# Antibody variants against a Devosiaceae nucleoside-diphosphate kinase

The target is a protein from Devosiaceae annotated as a nucleoside-diphosphate kinase. The site centres on a helix near its N-terminus, which presents both charged and hydrophobic side chains, and extends onto nearby loops.

Target sequence: MSDLPQFVMTDRDYAILRGIAMARPSGERGYFDLLRHKLVQADIVESDQIDPGVVTMNSQVRYRVGDGRWLEHKLVLGAAREIIGQTVSLRSLYGLALLGMRDEQEFTYDAELGPVTVSSVLYQPEADAEIVDYGRARMWRGQ

The binder is an antibody Fv with a heavy chain (HC) and a light chain (LC).

Starting design: VH: QVQLVQSGAEVKKPGSSVKVSCKASGGTFTDSSMHWVRQAPGQGLEWIGRIDPEDGYTNYNQKFKGRATITADKSTSTAYMELSSLRSEDTAVYYCARFLVEDYEAVMYWGQGTLVTVSS VL: QIQLTQSPSSLSASVGDRVTITCSASSSVDFLYWYQQKPGKAPKAWIYYAKYLQSGVPSRFSGSGSGTDYTLTISSLQPEDFATYYCQQFDLEPSTFGGGTKVEIK

A model of the two together, with the target as the first chain:
Amino acid sequence: MSDLPQFVMTDRDYAILRGIAMARPSGERGYFDLLRHKLVQADIVESDQIDPGVVTMNSQVRYRVGDGRWLEHKLVLGAAREIIGQTVSLRSLYGLALLGMRDEQEFTYDAELGPVTVSSVLYQPEADAEIVDYGRARMWRGQ
Amino acid sequence: QVQLVQSGAEVKKPGSSVKVSCKASGGTFTDSSMHWVRQAPGQGLEWIGRIDPEDGYTNYNQKFKGRATITADKSTSTAYMELSSLRSEDTAVYYCARFLVEDYEAVMYWGQGTLVTVSS
Amino acid sequence: QIQLTQSPSSLSASVGDRVTITCSASSSVDFLYWYQQKPGKAPKAWIYYAKYLQSGVPSRFSGSGSGTDYTLTISSLQPEDFATYYCQQFDLEPSTFGGGTKVEIK
């Protein structure tokens, strides 16, 4: 049994990926294989427990593909296979690769996908969510 | 916006076949499955099967295997469900439904339904 | 195939009541949905992945549960909530529905 990288996701993001798998997205085999890999290997957490360095849906991410230039995009559930302005779509192969990666992580699913490198998560909606006050102490999300 | 428009009501004799159409608009037809569900009068919902319109892959509830045929036409964004060897217990409203993932929602959107009445 | 058993099959309630509907699966499911259906209309998506409200669904609705036992709760019943509610699982094909719970005005 090979040890594949672990990805961390919120339960909501995991539900989105399962929905895409059941819809059987049109397109490349590489996409569907990566989708199944993430569904099998993901560690699922509640939104208030996710590390702020993890790429989630609607996170603003600084990343690159291969040895290309650094990009700063918001990960969205946009139209399939289209990059529009400052966004990257979860329906694209590289958008799918980003979901659940950590800051300072590089991921190569296979040689033809190419490496995807996350420098930093510039904004994570879950980290910017309401600070929960339990009357005893404030709790901060993630590390 | 997703819209599913089904063909009109049908009255059929036992032993015949019916073919219901479902035209999709909004979004890309091949990005999501098309499901077929029926509801007999006063009864609950029953899943018939689905098709992936990209490659034509189908899966059927075993109850209908051999009688139901689901197809899709990419050029017209239309799915079809044909039920053969009709019986009176096949009288039902037949729905198409698209399973979509949009705006963080992973849900079915439903057509208006097609009443199929099987009577002698 | 995974059987879904809804309880109760029907109930009568007054406006303002708290209503709880259950859906029990014959084996563990994760991908559970709730639908609202009014007479003569197609079902409407209501709650997806057990707990997330579809856009436009009032916050008085909630979903909870995991494994085999799921609930839909209406905290303060309103006149427009009188309908039949169905659960559905997508974990295993054939996809299956619960038998429905009809919520009627008392």
């Amino acid at each position: 049994m090979s040890d594949l990288p672990q990805f961390v996701m919120t339960d909501r993001d995991y539900a989105i990926l399962r929905g895409i798998a059941m819809a059987r997205p049109s397109g490349e085999r590489g996409y569907f294989d990566l989708l199944r890999h993430k569904l099998v290997q993901a560690d699922i957490v509640e939104s208030d427990q996710i590390d702020p360095g993890v790429v989630t849906m609607n996170s603003q991410v600084r990343y690159r593909v291969g040895d290309g230039r650094w990009l700063e995009h918001k990960l969205v559930l946009g139209a399939a296979r289209e990059i529009i302005g400052q966004t990257v779509s979860l329906r694209s192969l590289y958008g799918l690769a980003l979901l659940g990666m950590r800051d300072e992580q590089e991921f190569t699913y296979d040689a033809e996908l190419g490496p995807v490198t996350v420098s930093s998560v510039l904004y994570q909606p879950e980290a910017d969510a309401e600070i929960v006050d339990y009357g005893r102490a404030r709790m901060w999300r993630g590390q | 916006q997703v819209q599913l428009v089904q063909s009109g009501a049908e009255v059929k004799k036992p032993g015949s076949s019916v073919k219901v159409s479902c035209k999709a608009s909004g979004g890309t037809f091949t990005d999501s499955s098309m499901h077929w569900v029926r509801q007999a009068p006063g009864q609950g919902l029953e899943w018939i099967g689905r098709i992936d319109p990209e490659d034509g892959y189908t899966n059927y509830n075993q109850k209908f295997k051999g009688r139901a045929t689901i197809t899709a036409d990419k050029s017209t964004s239309t799915a079809y469900m044909e039920l053969s060897s009709l019986r009176s217990e096949d009288t039902a409203v037949y729905y198409c439904a698209r399973f979509l993932v949009e705006d963080y929602e992973a849900v079915m959107y439903w057509g208006q339904g097609t009443l199929v009445t099987v009577s002698s | 195939q995974i059987q879904l058993t809804q309880s109760p099959s029907s109930l009568s309630a007054s406006v303002g009541d708290r209503v709880t509907i259950t859906c029990s699966a014959s084996s563990s499911v994760d991908f559970l949905y709730w639908y609202q259906q009014k007479p003569g209309k197609a079902p409407k998506a209501w709650i997806y992945y057990a707990k997330y409200l579809q856009s436009g669904v009032p916050s008085r609705f909630s979903g909870s549960g995991s494994g085999t036992d799921y609930t839909l709760t209406i905290s303060s019943l309103q006149p427009e909530d009188f309908a039949t509610y169905y659960c559905q699982q997508f974990d295993l094909e054939p996809s299956t529905f619960g038998g429905g719970t009809k919520v009627e005005i008392k």

Binder residues carry an HC or LC label, and unlabelled residues belong to the target. Numbering is sequential along each chain and follows no antibody scheme. Each step makes changes to the template, meaning the best design so far. All structures and outcomes come from computer predictions of the interface, not from measurements.

## 1. HC S32R

HC S32R makes the design less likely to bind, by the model. The serine, in CDR-H1, only grazes A23. The arginine variant cannot be placed reliably on the target, so no new contacts explain the loss. A long, positive side chain may be unwelcome so near R24.

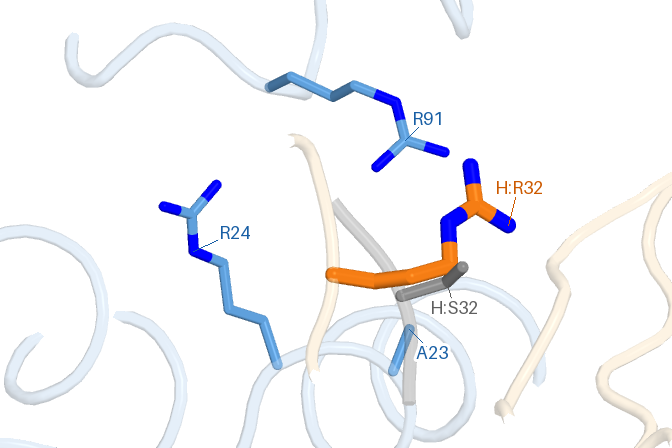
HC S32R is shown with target A23, R24 and R91, with the old side chain in gray, the new one in orange and target residues in blue. Dashes in these pictures mark polar contacts in a single prediction; the description keeps to bonds found in a majority of the models.

## 2. HC D52N + LC Y52N

With HC D52N + LC Y52N, the model rates binding as less likely. In the template, HC D52 of CDR-H2 lightly touches R24, while LC Y52 of CDR-L2 hydrogen-bonds to D11 and rests against R12. The variant has no dependable pose. Losing an acid near an arginine could matter, as could losing the ring, and this step does not separate them.

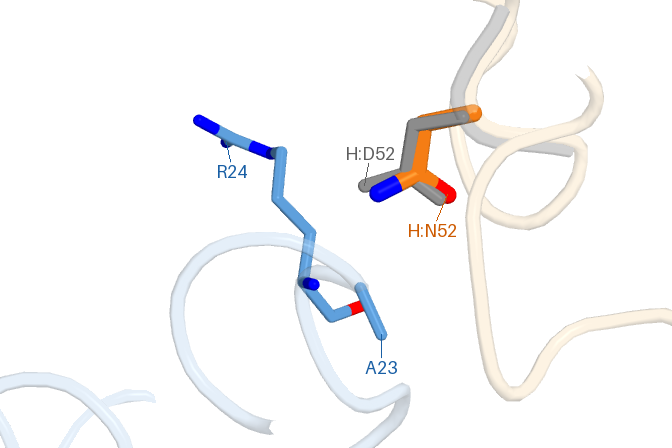
HC D52N appears with target A23 and R24, with the variant laid onto the template's pose.

## 3. LC Y49W

LC Y49W lowers the predicted likelihood of binding. The CDR-L2 tyrosine lies against D11 and A15 on the helix, and with tryptophan the model finds no convincing placement. The larger ring may not fit that surface.

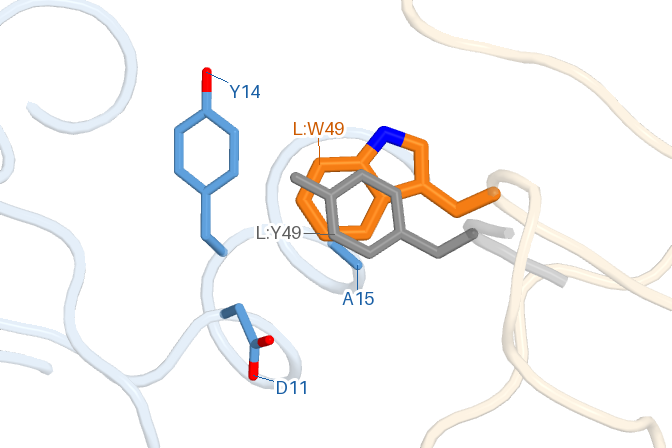
LC Y49W is drawn with target D11, Y14 and A15.

## 4. HC V101F + LC D30Q

The pair HC V101F + LC D30Q is less likely to bind than the template, by the model. HC V101, in CDR-H3, nestles among G19, I20 and L77 and makes a backbone hydrogen bond to R91. LC D30, in CDR-L1, just reaches R18. The variant's position is uncertain. Phenylalanine could crowd the valine's niche, but either change may be responsible.

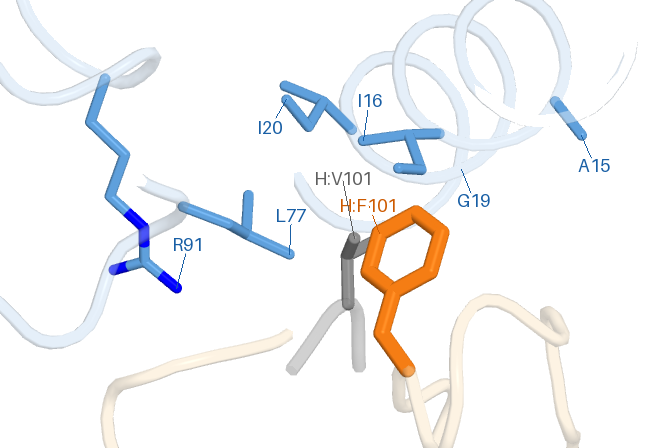
HC V101F is shown with target A15, I16, G19, I20, L77 and R91.

## 5. LC D30Q

On its own, LC D30Q also leaves binding less likely in the model. Although the aspartate's contact with R18 is marginal, the glutamine variant yields no trustworthy complex. Attraction between opposite charges, which needs no tight contact, may be what is lost. The previous result therefore cannot be pinned on HC V101F.

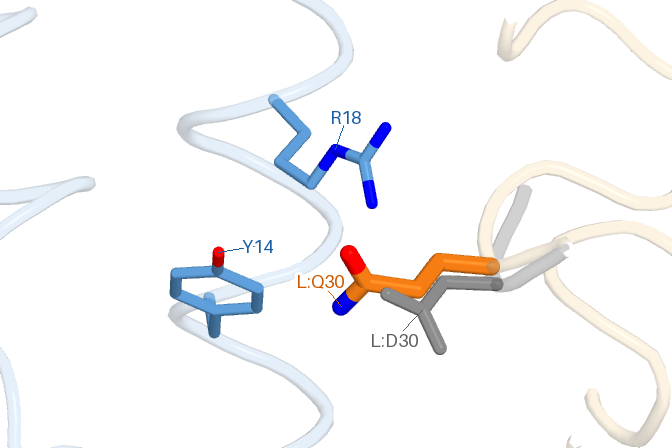
LC D30Q appears with target Y14 and R18, with the variant laid onto the template's pose.

## 6. HC V101Y + HC Y104Q

The model judges HC V101Y + HC Y104Q less likely to bind. Both positions lie in CDR-H3, where the template's HC Y104 sits against R12, I16, M57 and N58 and hydrogen-bonds to N58. The changes remove that ring and put another in the compact valine's place. Either could disturb packing, but there is no reliable pose to show how.

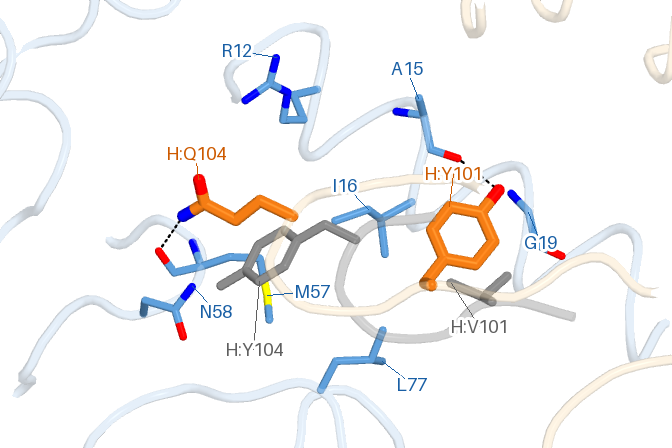
HC V101Y + HC Y104Q is drawn with target R12, A15, I16, G19, M57, N58 and L77.

## 7. LC F90L

LC F90L is far more likely to bind, by the model, and becomes the template. This CDR-L3 position meets M22 with either side chain. Elsewhere, HC Y104 trades its hydrogen bond to N58 for one to D13, and LC D30 settles against R18. HC S33 loses one hydrogen bond to the A23 backbone, and LC F31 leaves G19.

These exchanges do not clearly explain so large a gain. Leucine may preserve the hydrophobic contact while its smaller size lets the neighbouring loops seat better.

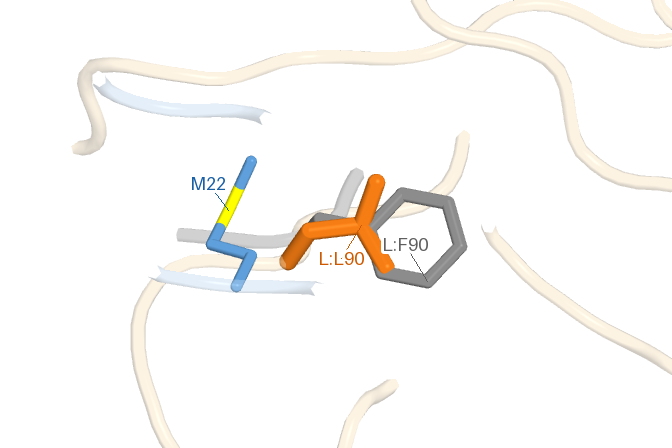
LC F90L is shown beside target M22.

## 8. HC Y104R + LC Y49R

Binding becomes far less likely in the model with HC Y104R + LC Y49R. In the template, HC Y104 engages R12, D13, I16 and M57, and LC Y49 covers Y14 and A15. The variant adopts a different pose, with HC R104 skimming S92, L93 and E112 and LC R49 brushing L71. Two added positive charges probably suit a helix bearing R12 and R18 poorly, though their separate effects are unknown.

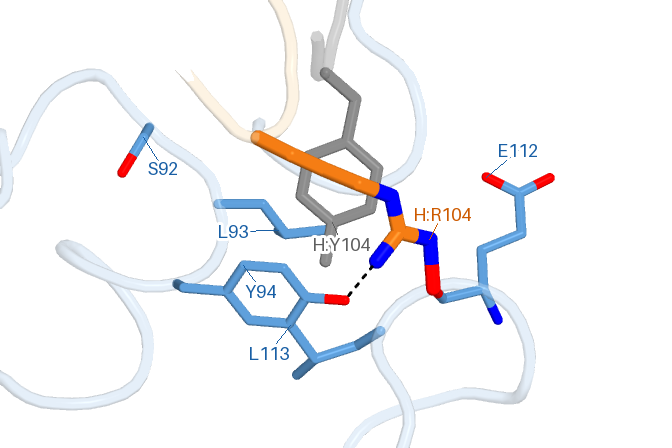
HC Y104R appears with target S92, L93, Y94, E112 and L113, with the old binder laid onto the new pose.

## 9. LC F31L + LC Y52F

LC F31L + LC Y52F reduces the modelled chance of binding. In CDR-L1, LC L31 keeps the contacts with R18 and M22. LC F52 still lies on D11, R12 and A15, but the tyrosine's hydrogen bonds to D11 and the R12 backbone are gone. LC K51 gains packing against D11, while LC D30 loses it at R18. The missing hydroxyl is a plausible cause, although the smaller leucine may contribute.

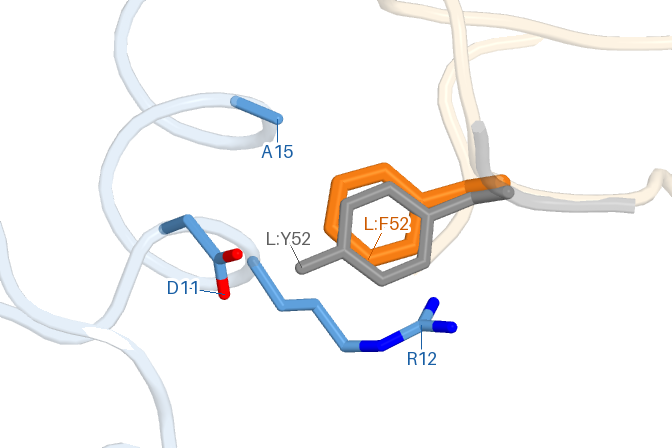
LC Y52F is drawn with target D11, R12 and A15.

## 10. HC E102L + LC D91N

By the model, HC E102L + LC D91N is less likely to bind. HC E102, in CDR-H3, grazes L77, and leucine finds no steady partner. In CDR-L3, the salt bridge from LC D91 to R18 fades to a faint contact with neutral asparagine. HC Y104 also shifts toward N58 and L77, giving up packing on R12 and I16 and its bond to D13. The lost charge pair and this shift could both matter.

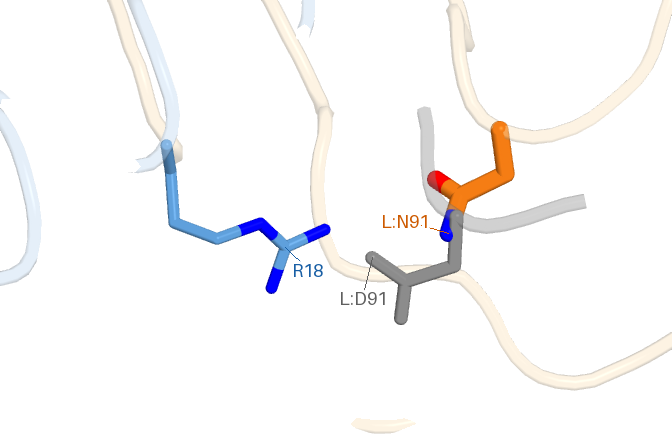
LC D91N is shown beside target R18.

## 11. HC A106V

HC A106V raises the predicted likelihood of binding and is carried forward. The CDR-H3 alanine scarcely reaches I16, whereas valine fits against both I16 and G19. Glycine leaves a shallow hollow on a helix, which the extra methyl groups probably help fill. Contacts also form between HC S32 and A23 and between LC D30 and Y14.

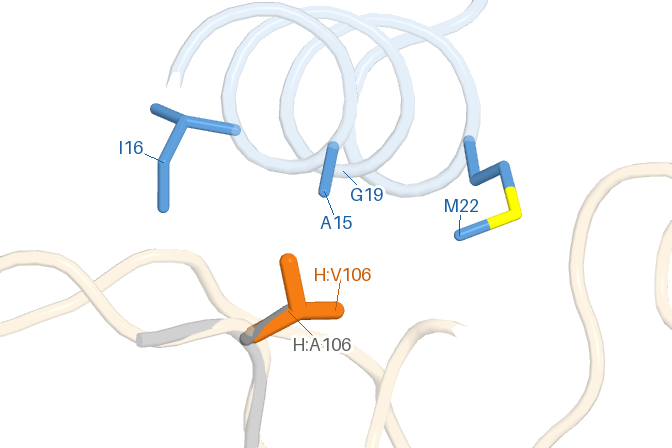
HC A106V appears with target A15, I16, G19 and M22.

## 12. HC S33L + LC Y48F

The model finds HC S33L + LC Y48F more likely to bind, so both changes enter the template. HC L33, in CDR-H1, retains the backbone-to-backbone hydrogen bond with A23 and adds packing against P25. In the framework, LC F48 gives up the tyrosine's hydrogen bond to R12 and rests on A15. Both add nonpolar contact, which may explain the gain, but neither can be credited alone.

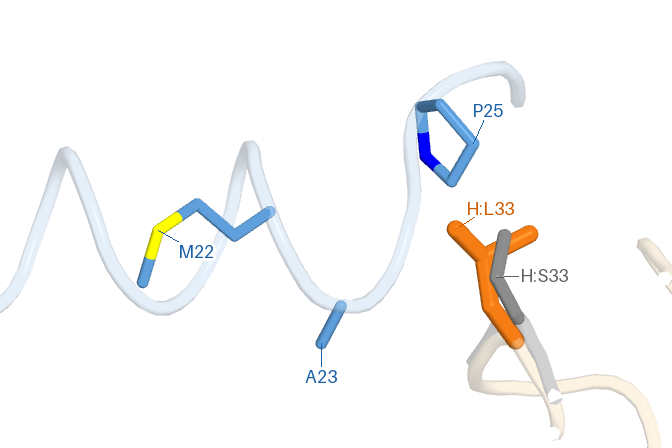
HC S33L is drawn with target M22, A23 and P25.

## 13. HC Y104F + LC L90D

HC Y104F + LC L90D leaves the design far less likely to bind, by the model. HC F104 keeps the backbone hydrogen bond to R12 but loses the bond to D13. Its ring moves off R12, D13 and I16 to lie against M57, N58 and L77. LC D90 still touches M22, now setting a charge against a hydrophobic side chain. That mismatch and the displaced ring may each be costly.

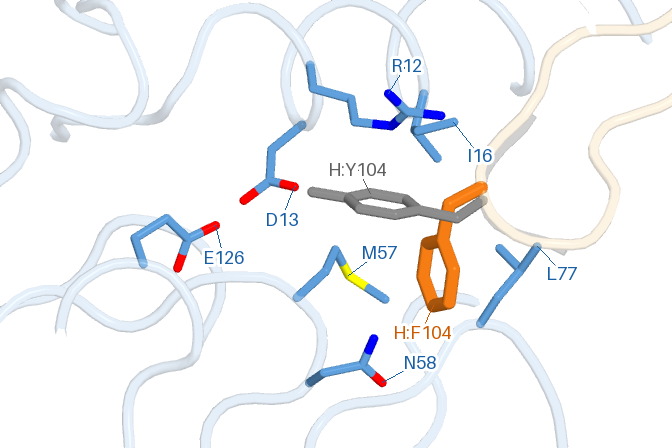
HC Y104F is shown with target R12, D13, I16, M57, N58, L77 and E126.

## 14. HC V101W + LC D91A

With HC V101W + LC D91A, predicted binding is far less likely. The template's valine fits among I16, G19, I20 and L77, and its aspartate pairs with R18. No credible pose emerges for the variant. Tryptophan may be too large for the niche, and alanine cannot form the salt bridge.

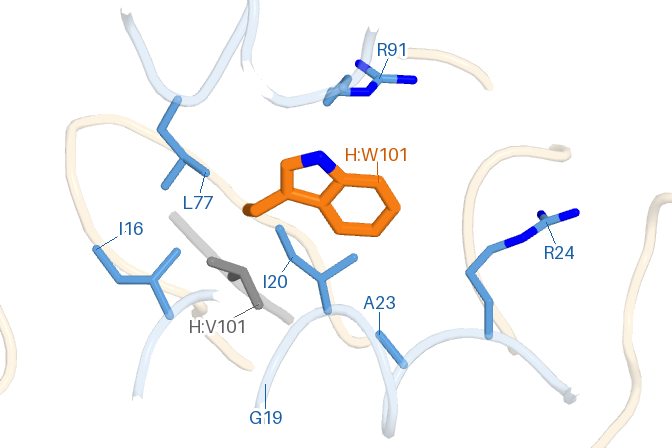
HC V101W appears with target I16, G19, I20, A23, R24, L77 and R91.

## 15. HC Y104E + LC F31D

The model rates HC Y104E + LC F31D as less likely to bind. HC E104 keeps the backbone bond to R12, hydrogen-bonds to N58 and touches L77, but loses the tyrosine's broad packing and its bond to D13. LC D31 gains a salt bridge to R18 while giving up A15 and M22. LC D30 also loses a hydrogen bond to Y14, and LC F48 leaves A15. The new polar contacts apparently do not make up for the two rings.

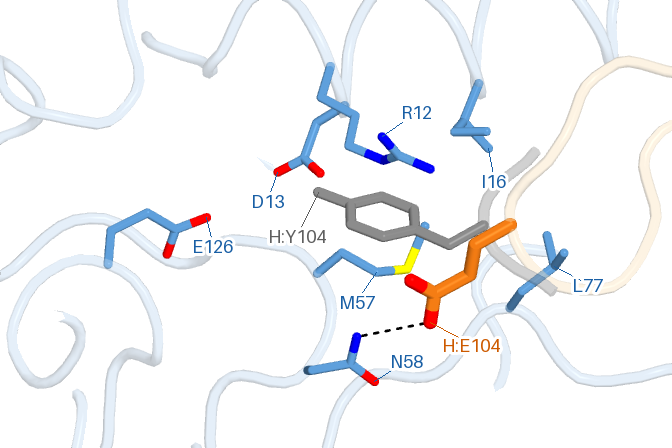
HC Y104E is drawn with target R12, D13, I16, M57, N58, L77 and E126.

## The final design

The best design is the template from step 12, carrying HC S33L + HC A106V + LC Y48F + LC F90L. By the model, it is far more likely to bind than the start, and its interface is predicted with confidence.

Final design: VH: QVQLVQSGAEVKKPGSSVKVSCKASGGTFTDSLMHWVRQAPGQGLEWIGRIDPEDGYTNYNQKFKGRATITADKSTSTAYMELSSLRSEDTAVYYCARFLVEDYEVVMYWGQGTLVTVSS VL: QIQLTQSPSSLSASVGDRVTITCSASSSVDFLYWYQQKPGKAPKAWIFYAKYLQSGVPSRFSGSGSGTDYTLTISSLQPEDFATYYCQQLDLEPSTFGGGTKVEIK

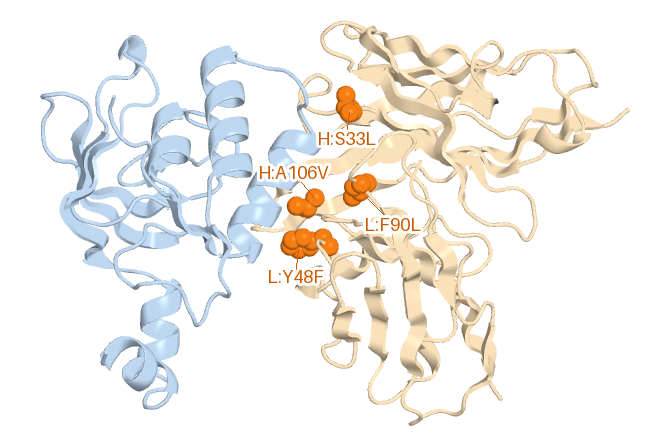
The whole final complex has the target in pale blue and the binder in pale orange, with side chains that differ from the start as orange spheres.

## What this target wants from a binder

The predictions favor medium-sized aliphatic side chains along the helix's hydrophobic face: HC V101 and HC V106 around I16 and G19, and LC L90 on M22. HC L33 on P25 and LC F48 on A15 are favored as a pair.

Around this core, they favor aromatic rings at HC Y104, LC F31, LC Y49 and LC Y52, with HC Y104 hydrogen-bonding to D13 and LC Y52 to D11. Charges are complementary: LC D30 and LC D91 pair with R18, while LC K51, never varied here, bridges D11 and E46.

The predictions disfavor arginine at HC 32, tryptophan at LC 49 and glutamine at LC 30. Paired changes, which are less conclusive, also argue against large rings at HC 101, a charge facing M22, removing the acid at LC 91, and replacing the interface rings with polar or charged side chains.